# Editing a nanobody against a Streptomyces I36 protein

The target was a protein of peptidase inhibitor family I36 from Streptomyces zaomyceticus, possibly a single domain of it. The site considered here spanned strands and loops, mostly toward the C-terminus, with a mixture of hydrophobic and charged side chains.

Target sequence: MPWPPLAALAALTAAGLGLSTFLNGPDEPPASTAAGYERCAPRFVCFFSGSGGRGEMCAWEHDDAVWSEGDRACDWARKAAPRSVFDNGGADPKGFVHVAHFAANDFEDALGCVPRGARRDLALARPITSHIWATDC

Starting nanobody: EVQLVESGGGLVQTGDSLRLSCAASGSTSNIKSYAWFRQAPGKQRELVARVFISGFTVYADFAKVRFTISRDTAKQTVYLQMSSLRPEDTAVYYCAVKKNGKYYWGQGTQVTVSS

Here is the predicted structure of the unmutated complex.
């Protein structure tokens, strides 16, 4: 009995057409339409109300000892634990490029630390009320 | 009860270095972190630096470049190394611990930086 005929895969790739429509999925849309971590600008740490960089975002370039107060209050975090974080911090000659975060104001009750460049879902569903840039995790 | 005693303060000139010490004694179980705070005249007390039992450290912005907190576990002593001191660093420096949700404070040590 003969082997079944080889399906001639005439898959002509549209490579070289100059159109960028091939990968209009999550990898190819204009950066402005990407949900998630790309919203976190360089030099910032960003905390998100959803996993994978989704949901509401709060962003900081500096430390914040009291998330619930001041001009940069993170209003949604008063009622919902952050679910993910991205440390998009830049280089620092003194090494303050990691982000520690805390359940209490003034950097008390340590919850976790995010290395530079890391994108993480936060498994511990605890409110965060302060963060600081640190030299180590 | 935990007791905290600060030492090493004094009068120094701009640009000098100074090392503060905080000796902890008494009931030191359940301490999660040791901290240095400071209070300048007419200002609120502010965090300078904190060291957790794990060895993890955090610093206020003004301290990140010029100050280093450290801990000698064997001596139950916490240090604050201050360098490149400026007149705005003039304050009473307090050692503090948080134990069982309550702060315990030392008496403070005066640091005065002249121009």
């Amino acid at each position: 009995m003969p082997w079944p005929p080889l399906a001639a895969l005439a898959a002509l790739t549209a490579a070289g057409l100059g159109l960028s429509t091939f990968l209009n999925g999550p990898d190819e849309p204009p950066a402005s339409t990407a949900a998630g971590y790309e919203r976190c600008a360089p030099r910032f740490v960003c905390f998100f109300s959803g996993s994978g960089g989704r949901g509401e975002m709060c962003a900081w370039e500096h430390d914040d000892a009291v998330w619930s107060e001041g001009d940069r209050a993170c209003d949604w975090a008063r009622k919902a634990a952050p679910r993910s974080v991205f440390d998009n911090g830049g280089a620092d000659p003194k090494g303050f490029v990691h982000v520690a975060h805390f359940a209490a104001n003034d950097f008390e009750d340590a919850l976790g630390c995010v290395p530079r460049g890391a994108r993480r879902d936060l498994a511990l569903a605890r409110p965060i009320t302060s963060h600081i840039w640190a030299t180590d995790c | 009860e935990v007791q905290l005693v600060e030492s090493g303060g004094g009068l120094v000139q701009t640009g000098d270095s100074l090392r503060l010490s905080c000796a902890a004694s008494g009931s030191t179980s359940n301490i999660k972190s040791y901290a240095w705070f400071r209070q300048a005249p007419g200002k609120q007390r502010e965090l300078v630096a904190r060291v957790f039992i794990s060895g993890f450290t955090v610093y206020a912005d003004f301290a990140k470049v010029r100050f280093t907190i450290s801990r000698d576990t064997a001596k139950q002593t916490v240090y604050l190394q201050m360098s490149s001191l400026r007149p705005e660093d003039t304050a009473v420096y307090y050692c503090a611990v948080k134990k069982n949700g309550k702060y315990y404070w030392g008496q403070g040590t005066q640091v005065t930086v002249s121009s």

All structures and binding effects described here were computed, not measured. Residues are numbered sequentially along each chain, without an antibody numbering scheme. Each variant was built from and compared with the reference, the best design up to that point. The first reference was the starting nanobody, whose position on the target was uncertain.

## Tyr103 to Phe

Changing Tyr103 to Phe in the binder's CDR3 loop was disfavored by the calculation. The edit removed a hydroxyl and kept the ring, but neither design docked reliably, so no lost contact could be identified.

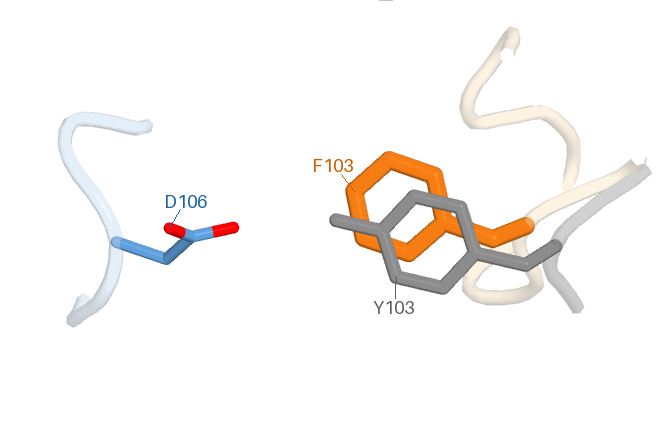
Tyr103 to Phe near target Asp106, with the old binder laid onto the new pose, the old side chain gray, the new one orange and target residues blue. The close-ups each come from a single predicted structure, whose polar contacts are dashed; the text counts only contacts that most of the models share.

## Phe56 to His and Val58 to Arg

The variant combining Phe56 to His and Val58 to Arg ranked lower. Both edits made CDR2 more polar. The pose stayed uncertain, and their effects could not be separated.

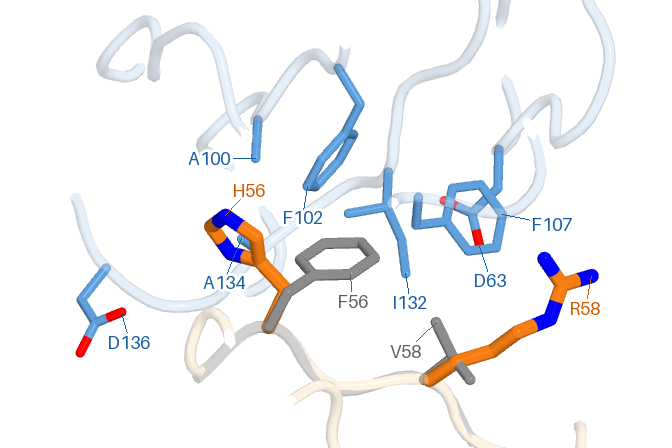
Phe56 to His and Val58 to Arg near target Phe102, Phe107 and Ile132, with the old binder laid onto the new pose.

## Phe56 to Asn

Phe56 to Asn was predicted to impair binding. A small amide offers less hydrophobic surface than a phenyl ring, although no dependable pose was available to test that explanation.

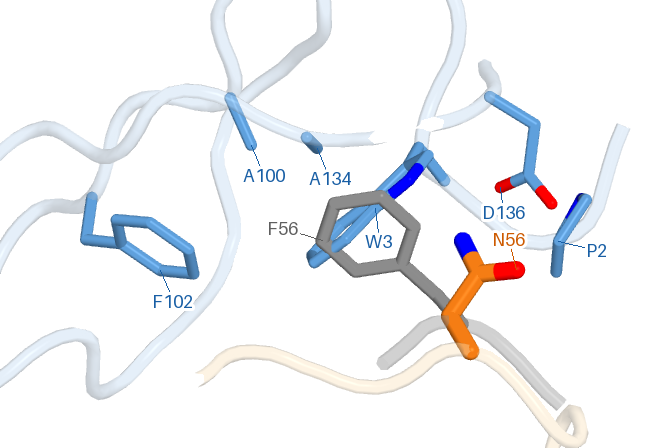
Phe56 to Asn with target Ala100, Phe102 and Ala134.

## Phe56 to Trp and Tyr103 to Arg

With Phe56 to Trp and Tyr103 to Arg together, predicted binding was essentially unchanged. The larger CDR2 ring and added CDR3 charge left the docking unresolved, and the pair was not kept.

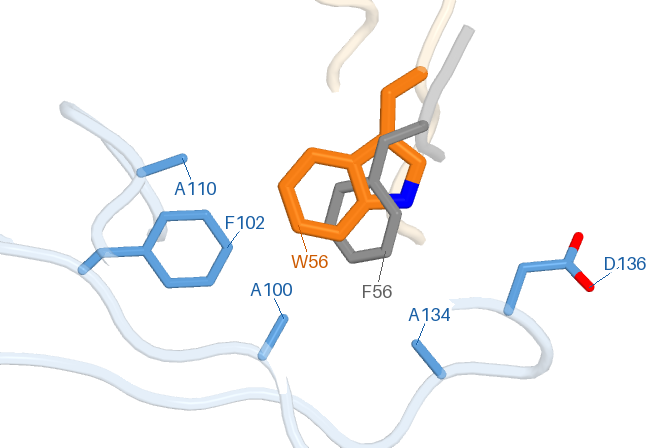
Phe56 to Trp with target Ala100, Phe102 and Ala110.

## Lys98 to Leu

Predicted binding was weaker after Lys98 to Leu. This CDR3 edit exchanged a positive charge for a branched hydrocarbon, but the models were too uncertain to show what that cost.

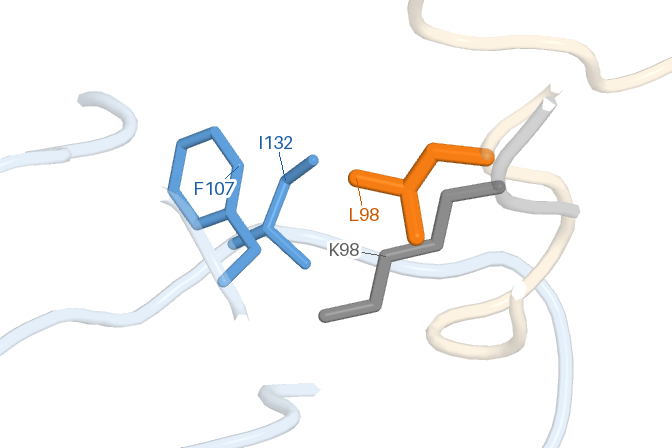
Lys98 to Leu near target Phe107 and Ile132, with the old binder laid onto the new pose.

## Phe52 to Met and Lys98 to His

The calculation disfavored Phe52 to Met paired with Lys98 to His. CDR2 lost an aromatic ring, and CDR3 traded a charge for a mostly neutral side chain. No reliable contacts distinguished their effects.

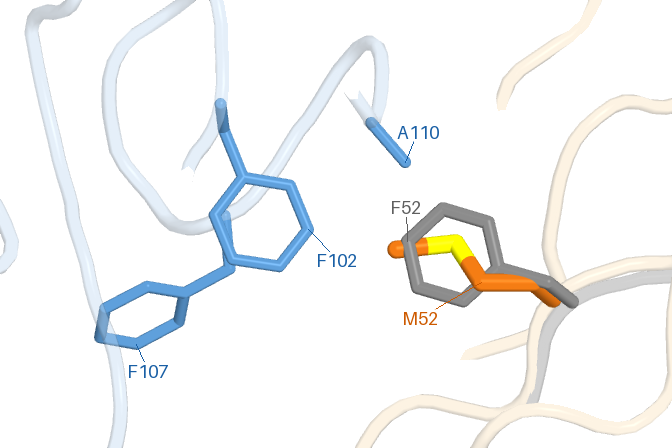
Phe52 to Met with target Phe102, Phe107 and Ala110.

## Arg50 to Tyr and Phe52 to Glu

Arg50 to Tyr with Phe52 to Glu also ranked lower. Both edits shifted CDR2 toward negative charge, which might suit the site's acidic loops poorly, but the pose remained unsettled. The starting design was still the reference.

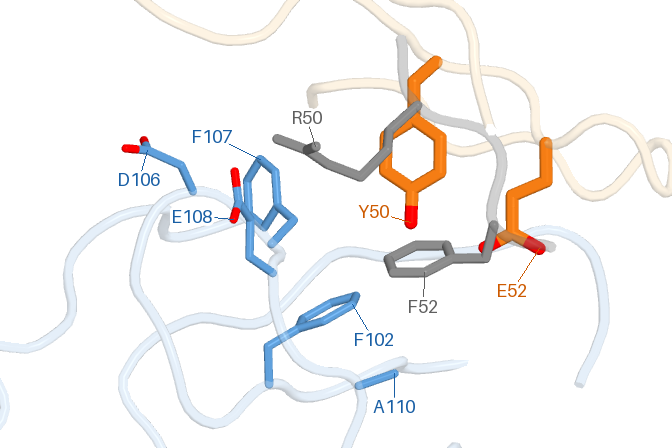
Arg50 to Tyr and Phe52 to Glu with target Phe102, Phe107 and Glu108.

## Ser54 to Met

Ser54 to Met in CDR2 was predicted to improve binding, and this variant became the reference. The nanobody now had an interpretable pose, with Met54 grazing the target strand at Ala110, Leu111 and Gly112. A longer, nonpolar side chain may have helped seat the loop, though such light contact explained the gain only partly.

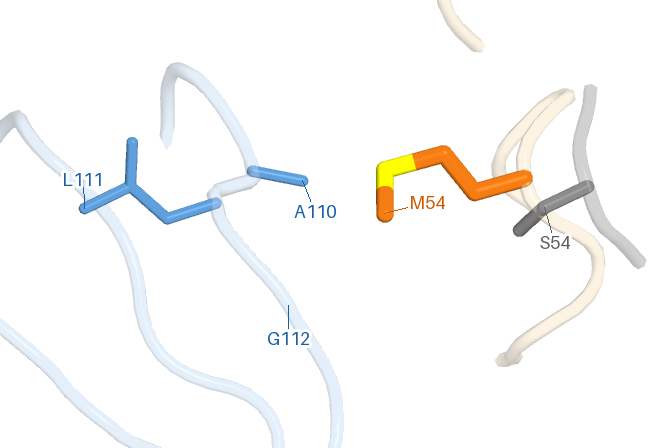
Ser54 to Met beside target Ala110, Leu111 and Gly112, with the old binder laid onto the new pose.

## Thr57 to Phe

Thr57 to Phe in CDR2 left the ranking about level and was not kept. Thr57 had hydrogen-bonded to target Thr135. Phe57 bonded to that residue backbone to backbone and rested against target Asp136. The new contacts apparently made up for the old one without adding an advantage.

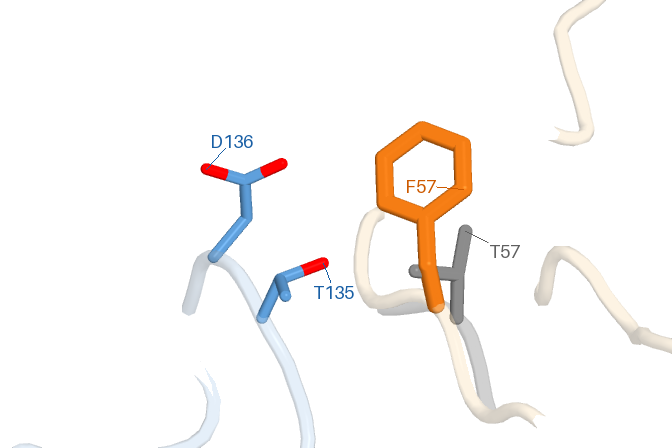
Thr57 to Phe with target Thr135 and Asp136.

## Lys98 to Arg

Lys98 to Arg was predicted to weaken binding. Lys98 had lain against target Glu108 and formed salt bridges with it and Asp109, whereas the Arg variant could not be placed reliably. Since Arg preserved the charge, the size and shape of the charged group probably mattered too.

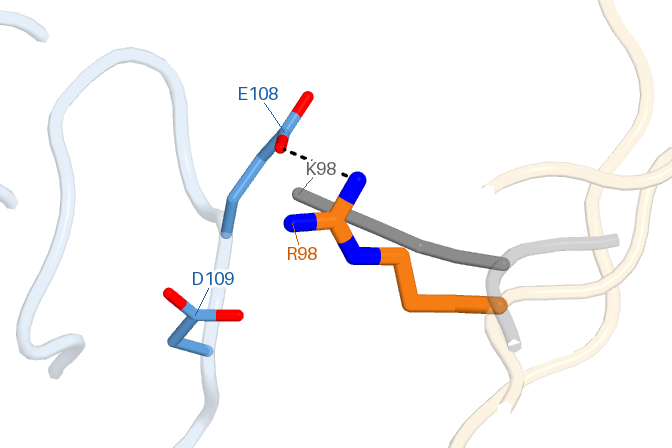
Lys98 to Arg with target Glu108 and Asp109.

## Arg50 to Lys and Thr57 to Ser

Together, Arg50 to Lys and Thr57 to Ser ranked higher, and both entered the reference alongside Met54. Like Arg, Lys50 formed a salt bridge with target Glu108 and a hydrogen bond to the backbone of target Phe107. At position 57, the hydrogen bond to target Thr135 became a backbone-to-backbone one. This comparison alone could not assign credit to either edit.

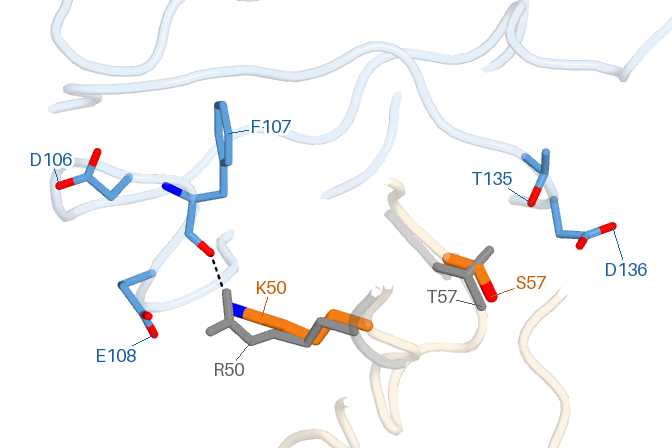
Arg50 to Lys and Thr57 to Ser with target Phe107, Glu108 and Thr135.

## Ser57 to Thr

Reverting Ser57 to Thr was disfavored, which showed that Ser was preferable with Lys50 present. The backbone hydrogen bond disappeared, and Thr57 only brushed target Ala134, Thr135 and Asp136. Threonine branches next to the main chain, which may have hindered backbone pairing. Bulk alone was an unlikely cause, since Phe had made that bond.

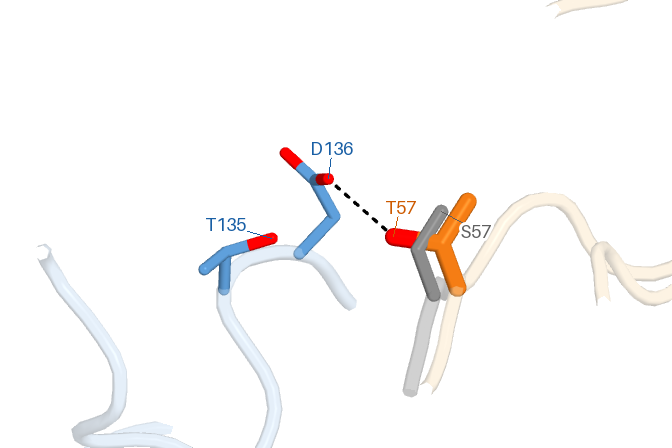
Ser57 to Thr with target Thr135 and Asp136.

## Phe56 to Trp

Predicted binding was much weaker with Phe56 to Trp. Phe56 had nestled against target Ala100, Phe102 and Cys113, but with Trp the pose became unreliable. The larger ring probably fitted this patch poorly. The earlier neutral result with Trp56 had involved a second edit and a reference with no settled pose to lose.

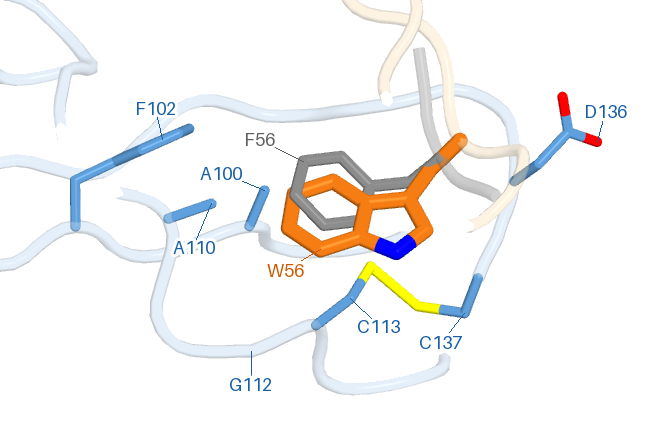
Phe56 to Trp with target Ala100, Phe102 and Cys113.

## Ser57 to Arg

Ser57 to Arg made no clear difference to predicted binding, so Ser stayed. Arg kept the backbone pairing with target Thr135, and added a hydrogen bond to that residue and a salt bridge with target Asp136. Such polar contacts may only have repaid the cost of shedding water and ordering a long side chain.

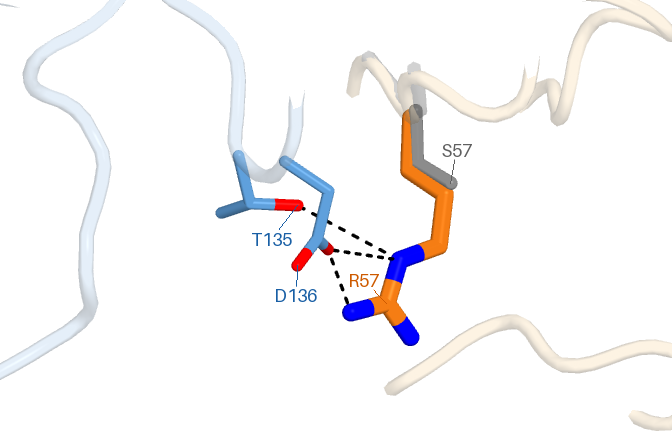
Ser57 to Arg with target Thr135 and Asp136.

## Val58 to Ile

Val58 to Ile in CDR2 was strongly favored by the calculation and was carried into the reference. Valine had contacted target Ile132, while isoleucine reached target Phe107 as well. Its extra carbon plausibly filled space between these hydrophobic side chains. The gain came despite binder Lys50 losing its hydrogen bond to the Phe107 backbone.

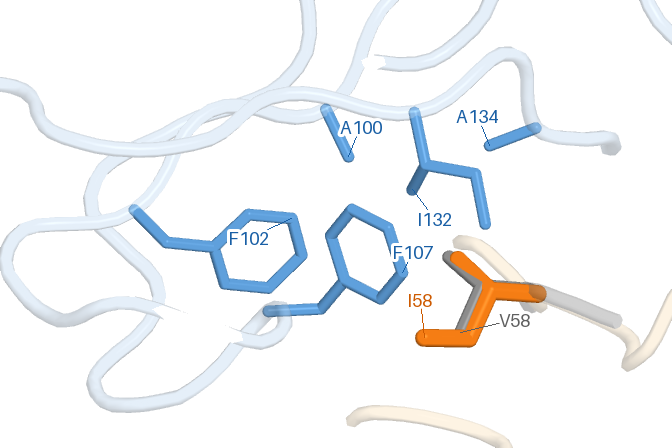
Val58 to Ile with target Phe102, Phe107 and Ile132.

## Phe52 to Tyr and Tyr103 to Phe

Combining Phe52 to Tyr with Tyr103 to Phe was predicted to impair binding. Tyr52 retained the ring contacts with target Phe102 and Ala110 and gained a hydrogen bond to the target's Phe107 backbone. Position 103 lost its hydrogen bond to target Glu108 and made no lasting contact. That loss was a plausible cause, consistent with the earlier Phe103 result, but Tyr52 was never tested alone.

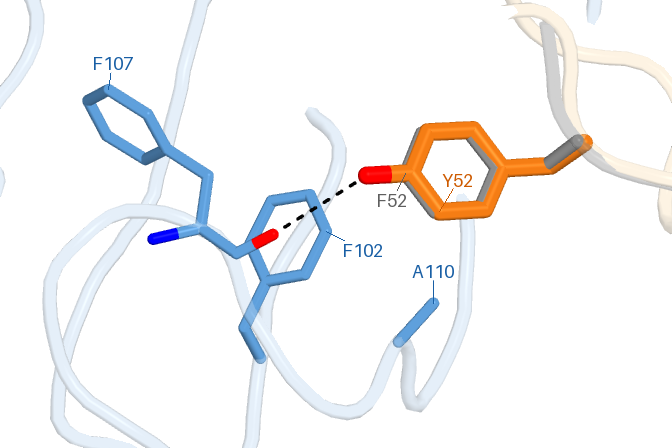
Phe52 to Tyr with target Phe102, Phe107 and Ala110.

## The resulting design and the target's preferences

The best design carried Arg50 to Lys, Ser54 to Met, Thr57 to Ser and Val58 to Ile. It ranked far higher than the start, with a moderately confident predicted interface.

Final nanobody: EVQLVESGGGLVQTGDSLRLSCAASGSTSNIKSYAWFRQAPGKQRELVAKVFIMGFSIYADFAKVRFTISRDTAKQTVYLQMSSLRPEDTAVYYCAVKKNGKYYWGQGTQVTVSS

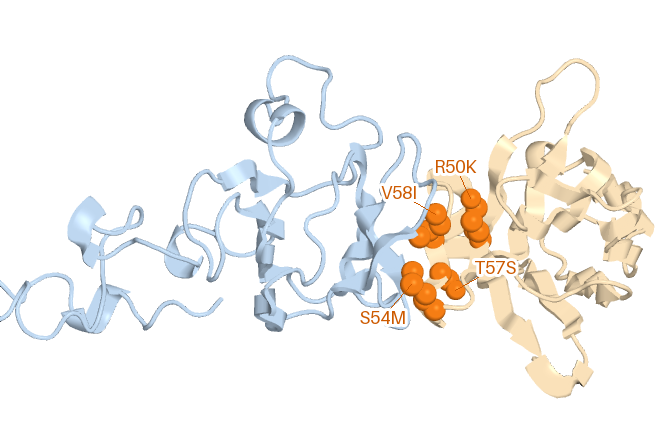
The final complex, with the target pale blue, the binder pale orange and side chains that differ from the start shown as orange spheres.

The predictions favored a hydrophobic CDR2 face with closely fitted side chains. Binder Phe52 covered target Phe102 and Ala110, and Met54 lay against target Gly112. Phe56 met target Ala100, Phe102, Cys113 and Ala134, while Ile58 spanned target Phe107 and Ile132. At binder position 57, Ser allowed backbone pairing with target Thr135, and Arg offered nothing further.

Around this face, the target's acidic loop was matched by positive charges and a hydroxyl. Binder Lys50 and Tyr103 engaged Glu108, and Lys98 bridged Glu108 and Asp109. Other contacts went untested: binder Tyr59 and framework Lys64 touched target Phe96, and Val65 made a backbone hydrogen bond with target Lys94. Target Asp63 formed a salt bridge with Lys64 but also lay near the like charge of binder Asp61.

The calculations argued against Asn or Trp at binder position 56, Thr at 57, Leu or Arg at 98, and Phe at 103. Overall, they favored snug nonpolar packing and backbone pairing, with lysines facing the acidic loop.